The binder covers a stretch of beta sheet and its bordering loops on a bacterial CBM11 domain-containing protein. Aromatic and other nonpolar side chains lie exposed on this surface, next to charged residues and backbone groups available for hydrogen bonding.

Target sequence: MLSKTQSQTWNGLKKSFFGFCLAIALMLPANAQGADTKAGADTDSTNSEANVSTKQSANLPKGWFPAGSHPGDYMMAVDKIVVHSGASSATIKSIVPEPKGFGTLMQQCGPGDYREKRVRFSSYIKSKDVTGWAGLWFRVDGGKARSLRFDNMQDRPIKGTNDWTKCENVLDVPKESTNLAYGVLLSGGGQVWFDDVNFEIVDKSVPTTDVRGGNQKPSNLKFED

Starting minibinder, 81 residues: MEVNFDNWLMIIRKEGDKYEITFMPMDSGTLVTVNMKYDKEKNEYEVIIEDEDKEKTYYIEKKGDFEDNLEEVLELVKEFL

Computed backbone of the complex, before any changes:
């Protein structure tokens, strides 16, 4: 027998995930949008002045969508006051006292010309009162549910209150890659901002930051894990 | 197996009668994908769950909207793991 409280919590979570993810899925097939910036986005749209005047109530940065385990526990938006450079940043802020999980503001795109390259994904991140942790994350996907490379900064998490700090993920993009997914996450409470998002092909001498690592030595040889 | 989805990324995409759900435990970055297709004649979803090692097909009766079936899908993911 479900209590009204348990039912409402589950329904709230479902609606939050479904609403955000479903809306983004409907828009991900490269709709003709007026996004002409190249801050790591994959858009090829030809900008026209009319598009600027029709901006809706979308507080979200174009081409970025909310996700996570509990995206409804967070406000995510463009911020025109707290910026690192230029006119705006993106922000994620908890809007409940004790979030159970995390929210992320993210993109996905095809690997394109990044195949067979080492790629640095970077952003400046500012944090305030982060009670759990935050990080820049990047995942390289292959076919058949393969996560080829991954880094979310879990080995170097952002906590508490910090001024603008350049964060980066450096990953190889194998030729079998089919998708890149990336963003900023906030686990628990507080607020983060991110700005000056960039993708850069780097020399193979730059170390990677993949948090899974490869097997570096034999492990579990006693079969006790 | 008991799984706590509080640390899992979930992304849902819908195209027509098909749903694709991508799950990623945030601490490992590994993927589990769920592809669902509605069969009108049987009033069922065919549910294909896949990770990098294995794939398994399940069938569940459609119960209302997609969200009403999501709890059962999460239980199938637990069984699959």

At the outset, binder Leu9 and Ile11 in the first strand rest against target Met106. Binder Met26 reaches from a loop to target Phe102 and Leu185, while binder Leu31 lies against target Arg139 and its neighbours.

All structures and changes in binding here come from computation, not experiment. Each step adds mutations to the incumbent, the best design so far.

## Step 1: D51G and F66P

Is it true that D51G with F66P leaves binding about the same? No, predicted binding is far worse, and the starting design stays.

Binder Asp51 only grazes target Lys144 and Ala145, and binder Phe66 has no lasting target contact. The variant cannot be placed reliably on the target. Glycine in a strand and proline in a helix can both destabilize a fold, so the damage may lie within the binder.

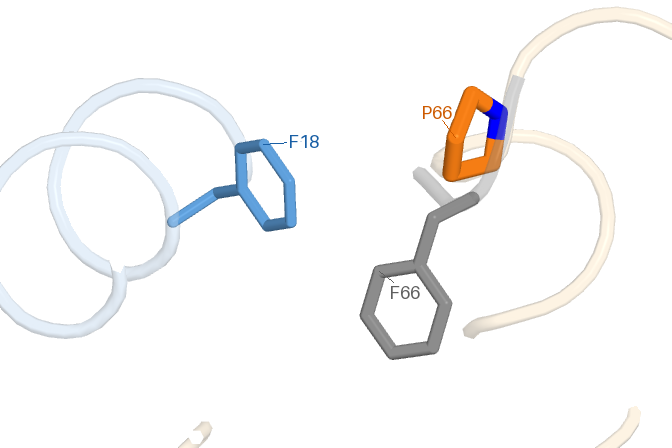
F66P near target Phe18, overlaid on the earlier pose, with the old side chain gray, the new one orange and the target blue. The close-ups each come from a single predicted structure, whose polar contacts are dashed; some don't hold up in repeat predictions, and the text doesn't count them.

## Step 2: I11T and T30I

How does the I11T, T30I variant compare with the incumbent? It falls far short in predicted affinity and is dropped.

Binder Ile11 normally rests on target Met106, while binder loop residue Thr30 brushes target Ser147 and Arg212. No dependable arrangement emerges for the variant. A smaller, more polar threonine may cover methionine poorly, but either mutation could be responsible.

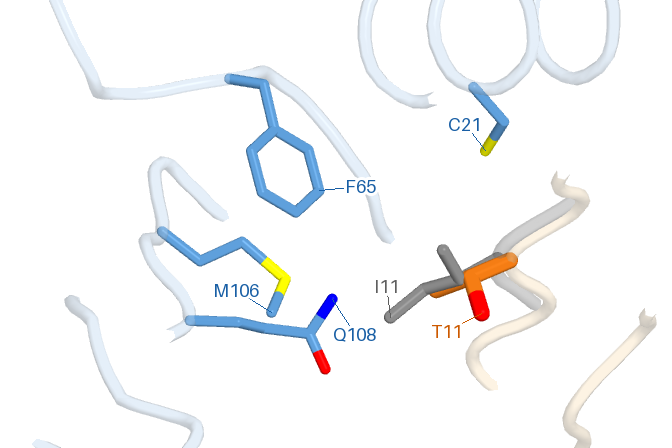
I11T overlaid on the earlier pose, with target Phe65, Met106 and Gln108.

## Step 3: M24S and S28T

Do M24S and S28T give the target a stronger partner? Yes, the prediction is stronger, and both are carried forward.

In the binder's second strand, Met24 lies against target Arg139 and Phe150, whereas Ser24 only skims the arginine. Binder loop residue 28 goes from light contact to a backbone hydrogen bond with target Arg212. The binder shifts, and its Asp6 leaves target Lys100. The smaller serine may let the loop settle, though the two effects cannot be separated.

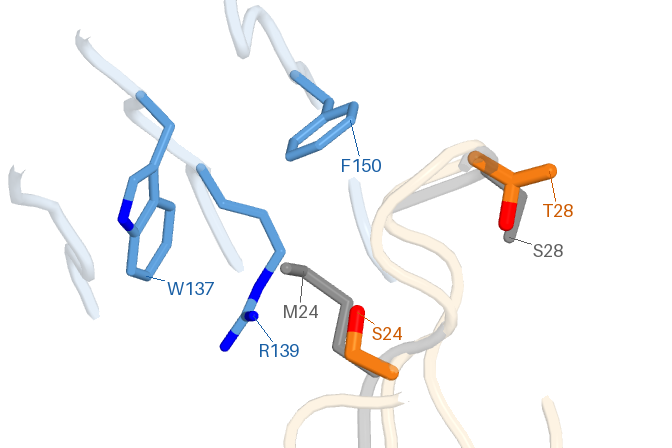
M24S and S28T with target Trp137, Arg139 and Phe150.

## Step 4: F5I, I11Q and E67D

The F5I, I11Q, E67D variant binds about as well as the new incumbent: true or false? False; it is predicted to bind worse and is set aside.

Binder Gln11 merely brushes target Phe65, Met106 and Gln108, replacing isoleucine's packing against Met106. A polar amide may suit this spot poorly. Binder position 5 also loses a faint contact with target Ser69, while position 67 stays off the interface.

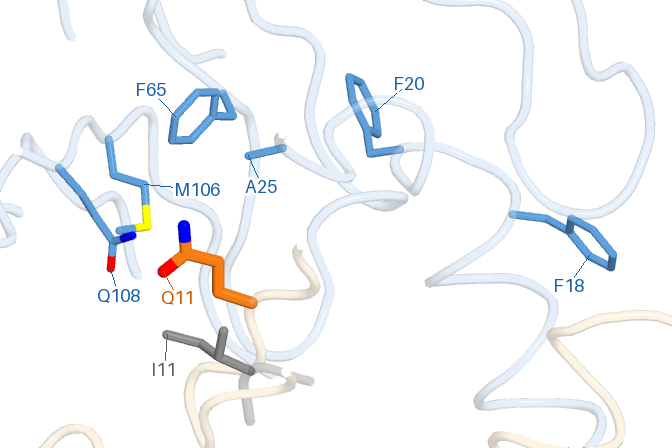
I11Q with target Phe65, Met106 and Gln108.

## Step 5: I12M and G29L

Where do I12M and G29L leave affinity? Far below the incumbent's in the model, so neither is kept.

Binder position 12 exchanges one glancing contact for another. Binder Gly29 hydrogen bonds through its backbone to target Ser147; Leu29 instead presses against target Ser147, Leu148 and Arg212. Despite gains elsewhere, binder Leu9, Met26 and Asp27 lose target Met106, Leu185 and Gln154, respectively. Added bulk may push the loop out of position.

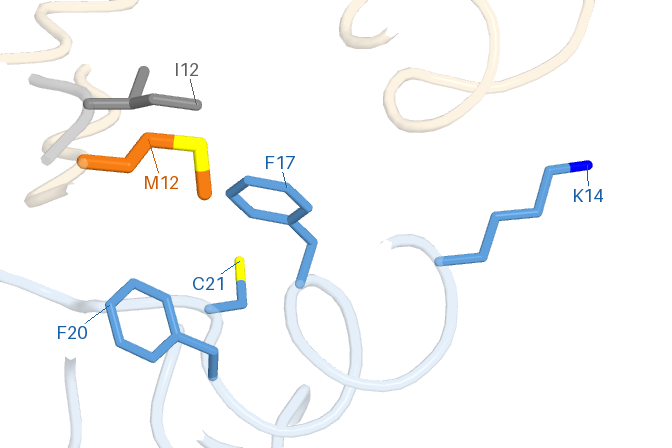
I12M with target Phe17, Phe20 and Cys21.

## Step 6: I12L, R13K and K18F

Does combining I12L, R13K and K18F make a stronger partner? Yes, computed binding improves, and this variant becomes the incumbent.

Binder Leu12 packs against target Ile24, where isoleucine only grazed target Phe20. Binder Phe18 meets target Trp10 and Leu13, which lysine did not engage, and binder Lys13 gains light contacts. The binder's Met10 also forms a hydrogen bond with target Gly68, backbone to backbone. Greater nonpolar burial is a plausible benefit, but no single mutation can take the credit.

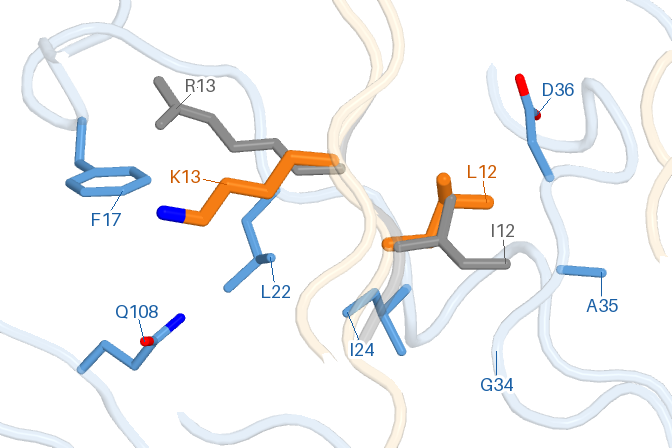
I12L and R13K with target Phe17, Ile24 and Gln108, the old binder overlaid on the new pose.

## Step 7: E44K, I48L and E52D

Is binding about equal after E44K, I48L and E52D? No, it is predicted to be worse, and the incumbent stands.

In the binder's fourth strand, Ile48 rests on target Trp10, but Leu48 only skims target Lys14. Binder Asp52 keeps a faint contact with target Lys144, and position 44 has none before or after. As the binder moves, its Leu9 leaves target Gly68 and Trp137, which may add to the cost.

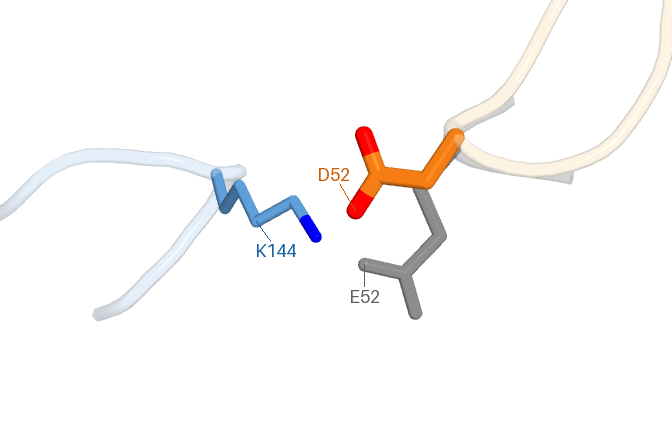
E52D with target Lys144, the old binder overlaid on the new pose.

## Step 8: L12I, E20Q and E52D

How does the L12I, E20Q, E52D variant measure up? Its predicted affinity falls short, so it is discarded.

Binder positions 12 and 20 give up their packing against target Ile24 and Phe17. Binder Asp52 turns a light contact with target Arg146 into a salt bridge, but the binder's loop loses hydrogen bonds to target Asn152 and Gln154. A new charge pair apparently cannot offset these losses.

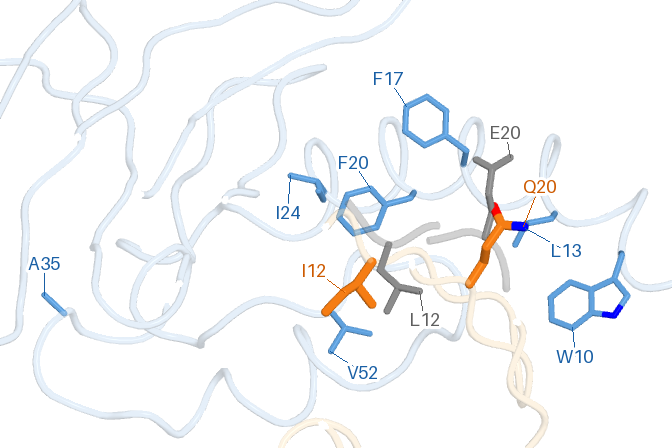
L12I and E20Q with target Phe17, Phe20 and Ile24.

## Step 9: K14R, T22E and E52D

Would K14R, T22E and E52D give the target a stronger partner? No, a weaker one is predicted, and none is retained.

Binder Thr22 has no steady contact, whereas Glu22 forms a salt bridge with target Arg139. It also approaches target Asp141, so repulsion may undercut the attraction. Binder Arg14 loses lysine's slight contact with target Met27, Asp52 settles against target Arg146, and the backbone bond to target Gly68 disappears.

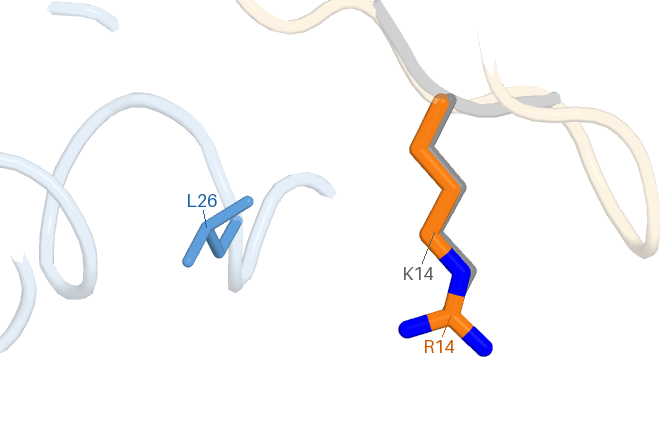
K14R with target Leu26, the old binder overlaid on the new pose.

## Step 10: W8H, D27Q and E46L

True or false: W8H, D27Q and E46L leave binding much as it was? False; modelled binding is worse, and the incumbent remains.

Binder His8 gains a backbone hydrogen bond with target Ser69, which tryptophan only brushed. Binder Gln27 preserves the backbone bond to target Gln154, and position 46 moves its faint contact from target Trp10 to Leu2. These contacts do not explain the decline.

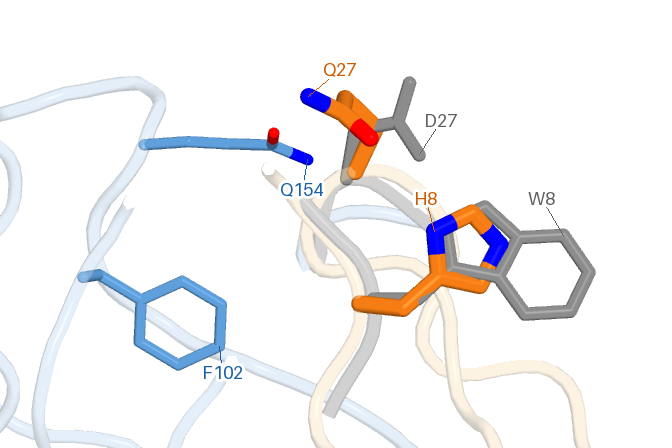
W8H and D27Q with target Phe102 and Gln154.

## Step 11: K14R and E52D

How does K14R with E52D compare with the incumbent? It trails in predicted affinity and is not adopted.

Both mutations preserve charge. Binder position 14 grazes target Ile24 instead of Met27, and Asp52 gains a salt bridge with target Arg146. Yet binder Leu9 slips off target Gly68 and Trp137, and binder Met26 trades its bond to target Asn152 for one to Arg139. Even conservative mutations seem able to rearrange distant contacts.

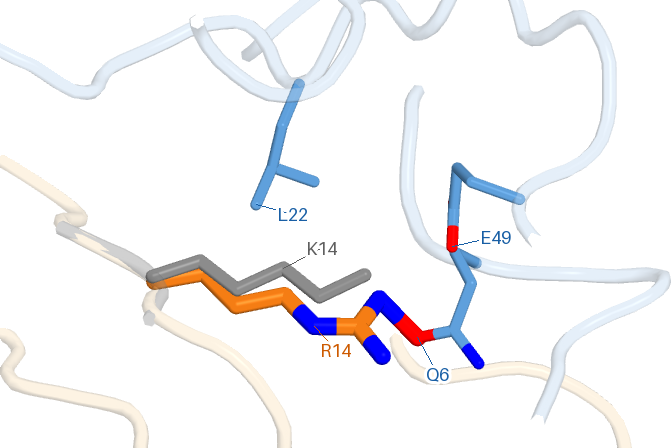
K14R with target Gln6, Leu22 and Glu49, the old binder overlaid on the new pose.

## Step 12: I11V and E52D

Do I11V and E52D yield a stronger partner? No, a far weaker one by prediction, and both are dropped.

Binder Ile11 spans target Phe65 and Met106, but the shorter valine reaches only Phe65. Binder position 52 stays in light contact, while Leu31 and Glu50 lose target Arg139 and Lys144. Reach at position 11 may matter, though its effect is not isolated.

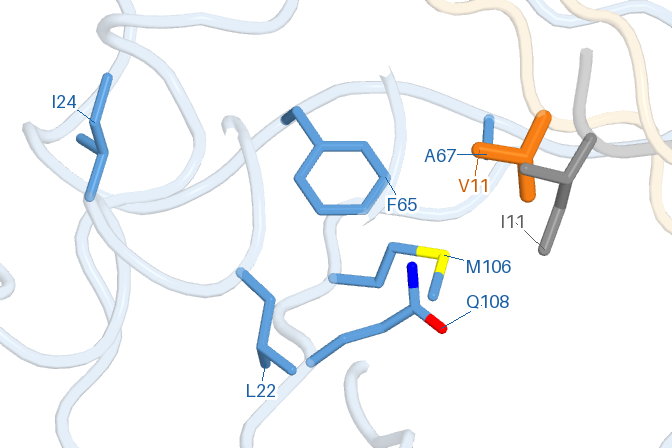
I11V with target Phe65, Ala67 and Met106.

## Step 13: L12I and D27K

Is it true that the L12I, D27K variant and the incumbent bind about equally? Yes, their predicted binding is similar, and the incumbent keeps its place.

Binder Ile12 only grazes target Leu22, giving up leucine's packing against target Ile24. Binder Lys27 retains the hydrogen bond to target Gln154 despite the reversed charge, presumably because that bond uses the backbone.

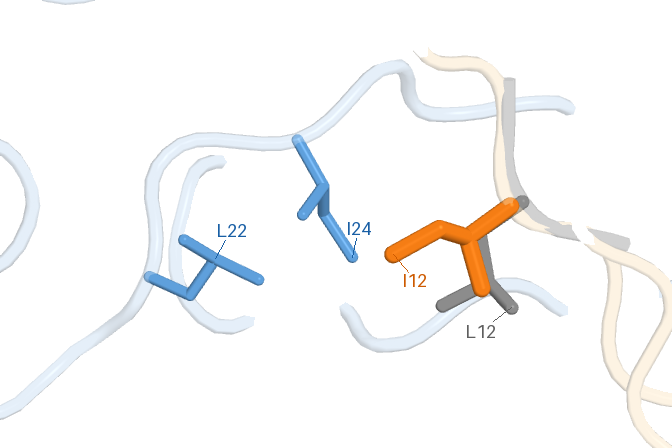
L12I with target Leu22 and Ile24, the old binder overlaid on the new pose.

## Step 14: K14R and N35Y

How does affinity fare with K14R and N35Y? It is computed to fall below the incumbent's, so the pair is rejected.

In the binder's third strand, Asn35 touches target Trp10; the larger tyrosine adds target Lys14 and Phe17. Binder position 14 still makes only glancing contacts. Meanwhile binder Leu9 loses target Gly68 and Trp137, and Met26 loses its bond to target Asn152. The local gain may come at the expense of the overall fit.

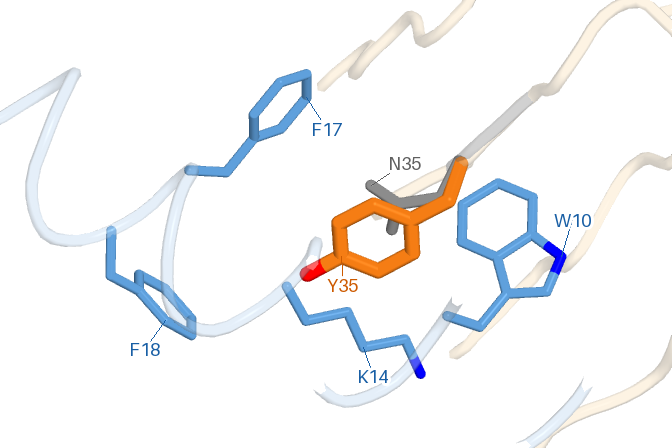
N35Y with target Trp10, Lys14 and Phe17, the old binder overlaid on the new pose.

## Step 15: F18K and G29P

Does the target gain a stronger partner from F18K and G29P? No, the model gives a weaker one, and neither is kept.

Binder Lys18 loses the ring's contacts with target Trp10 and Leu13. Binder Pro29 lies against target Asp141, Ala145, Arg146 and Ser147, but lacks glycine's backbone bonds to target Ser147 and Arg212. Proline has no amide hydrogen and restricts the backbone, which may suit this loop badly.

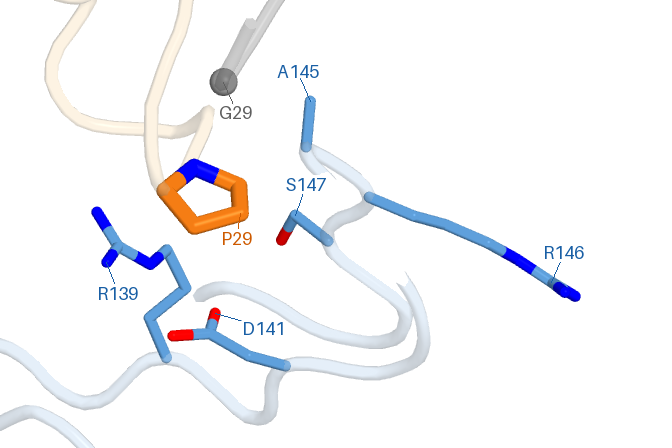
G29P with target Asp141, Arg146 and Ser147, the old binder overlaid on the new pose.

## Step 16: L12K and L31M

L12K and L31M leave binding about equal: true or false? False; predicted binding is far worse, and the incumbent holds.

Binder Lys12 lies against target Phe17 instead of Ile24, bringing charge to a nonpolar area. Binder Met31 gains target Arg146 but loses leucine's contacts with Arg139 and Ser147. The binder's loop also loses bonds to target Gln154 and Arg212. Either mutation could drive the loss.

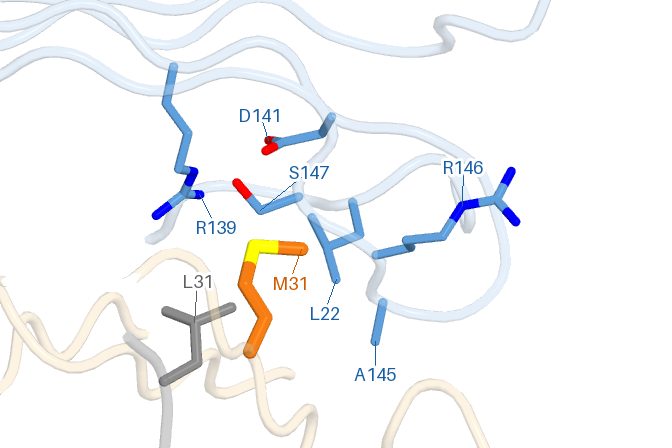
L31M with target Arg139, Asp141, Arg146 and Ser147.

## Step 17: M10I, K14R and F18K

How does the M10I, K14R, F18K variant compare? It closely matches the incumbent in predicted affinity and does not replace it.

Binder position 10 exchanges its backbone bond to target Gly68 for packing against target Phe20. Binder Arg14 and Lys18 lose their predecessors' contacts. The new packing may compensate, or binder Phe18 may contribute less than its contacts suggest.

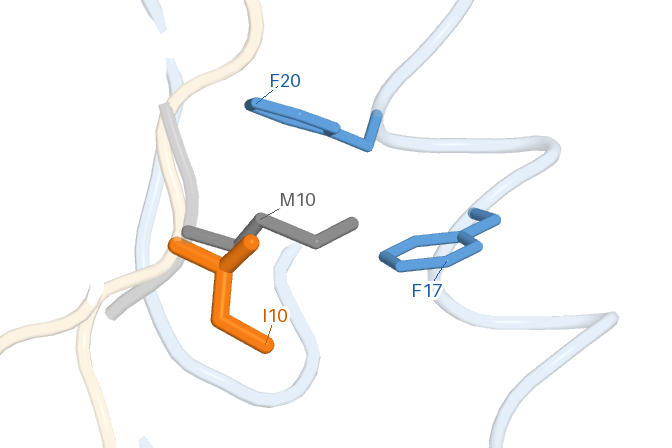
M10I with target Phe17 and Phe20, the old binder overlaid on the new pose.

## Step 18: L9R, G29L and E52D

Do L9R, G29L and E52D make a stronger partner? No, a far weaker one is predicted, and the variant is discarded.

Binder Leu9 normally nestles against target Ala67, Gly68 and Trp137, Gly29 supplies backbone bonds, and Glu52 makes light contacts. The variant has no reliable placement. Charge at a nonpolar site and bulk in the loop are both plausible causes.

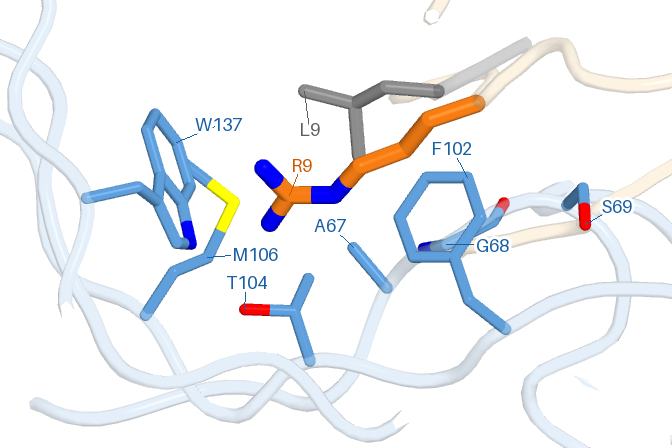
L9R overlaid on the earlier pose, with target Ala67, Gly68 and Trp137.

## What the target wants

The best design comes from step 6. It carries I12L, R13K, K18F, M24S and S28T, has a confidently modelled interface, and is predicted to bind better than the start.

Final sequence: MEVNFDNWLMILKKEGDFYEITFSPMDTGTLVTVNMKYDKEKNEYEVIIEDEDKEKTYYIEKKGDFEDNLEEVLELVKEFL

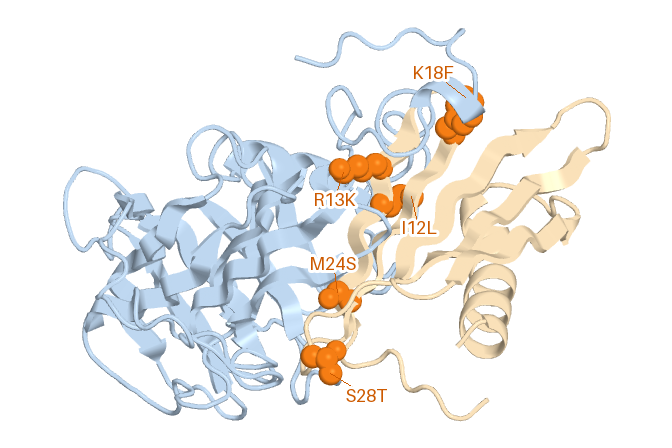
The final complex, with the target pale blue, the binder pale orange and side chains changed from the start as orange spheres.

Because mutations come in groups, preferences at single positions remain inferences. The predictions favor nonpolar side chains along the binder's first strand: Leu9 against target Ala67 and Trp137, Ile11 across target Phe65 and Met106, and leucine or isoleucine at position 12. Binder Phe18, Asn35, Lys37 and Ile48 gather around target Trp10, though Phe18 appears replaceable in some settings.

In and beside the binder's contact loop, they favor Ser24 paired with Thr28, Met26 against target Phe102, Trp133 and Leu185, glycine at 29, and Leu31 against target Arg139. This loop's backbone bonds to target Ser147, Asn152, Gln154 and Arg212 look worth preserving.

The predictions disfavor designs with charge at binder position 9 or 12, a shorter or polar residue at 11, leucine or proline at 29, or substitutions likely to break a strand or helix. They also give little reason to add a salt bridge or a larger side chain when established contacts are lost in exchange.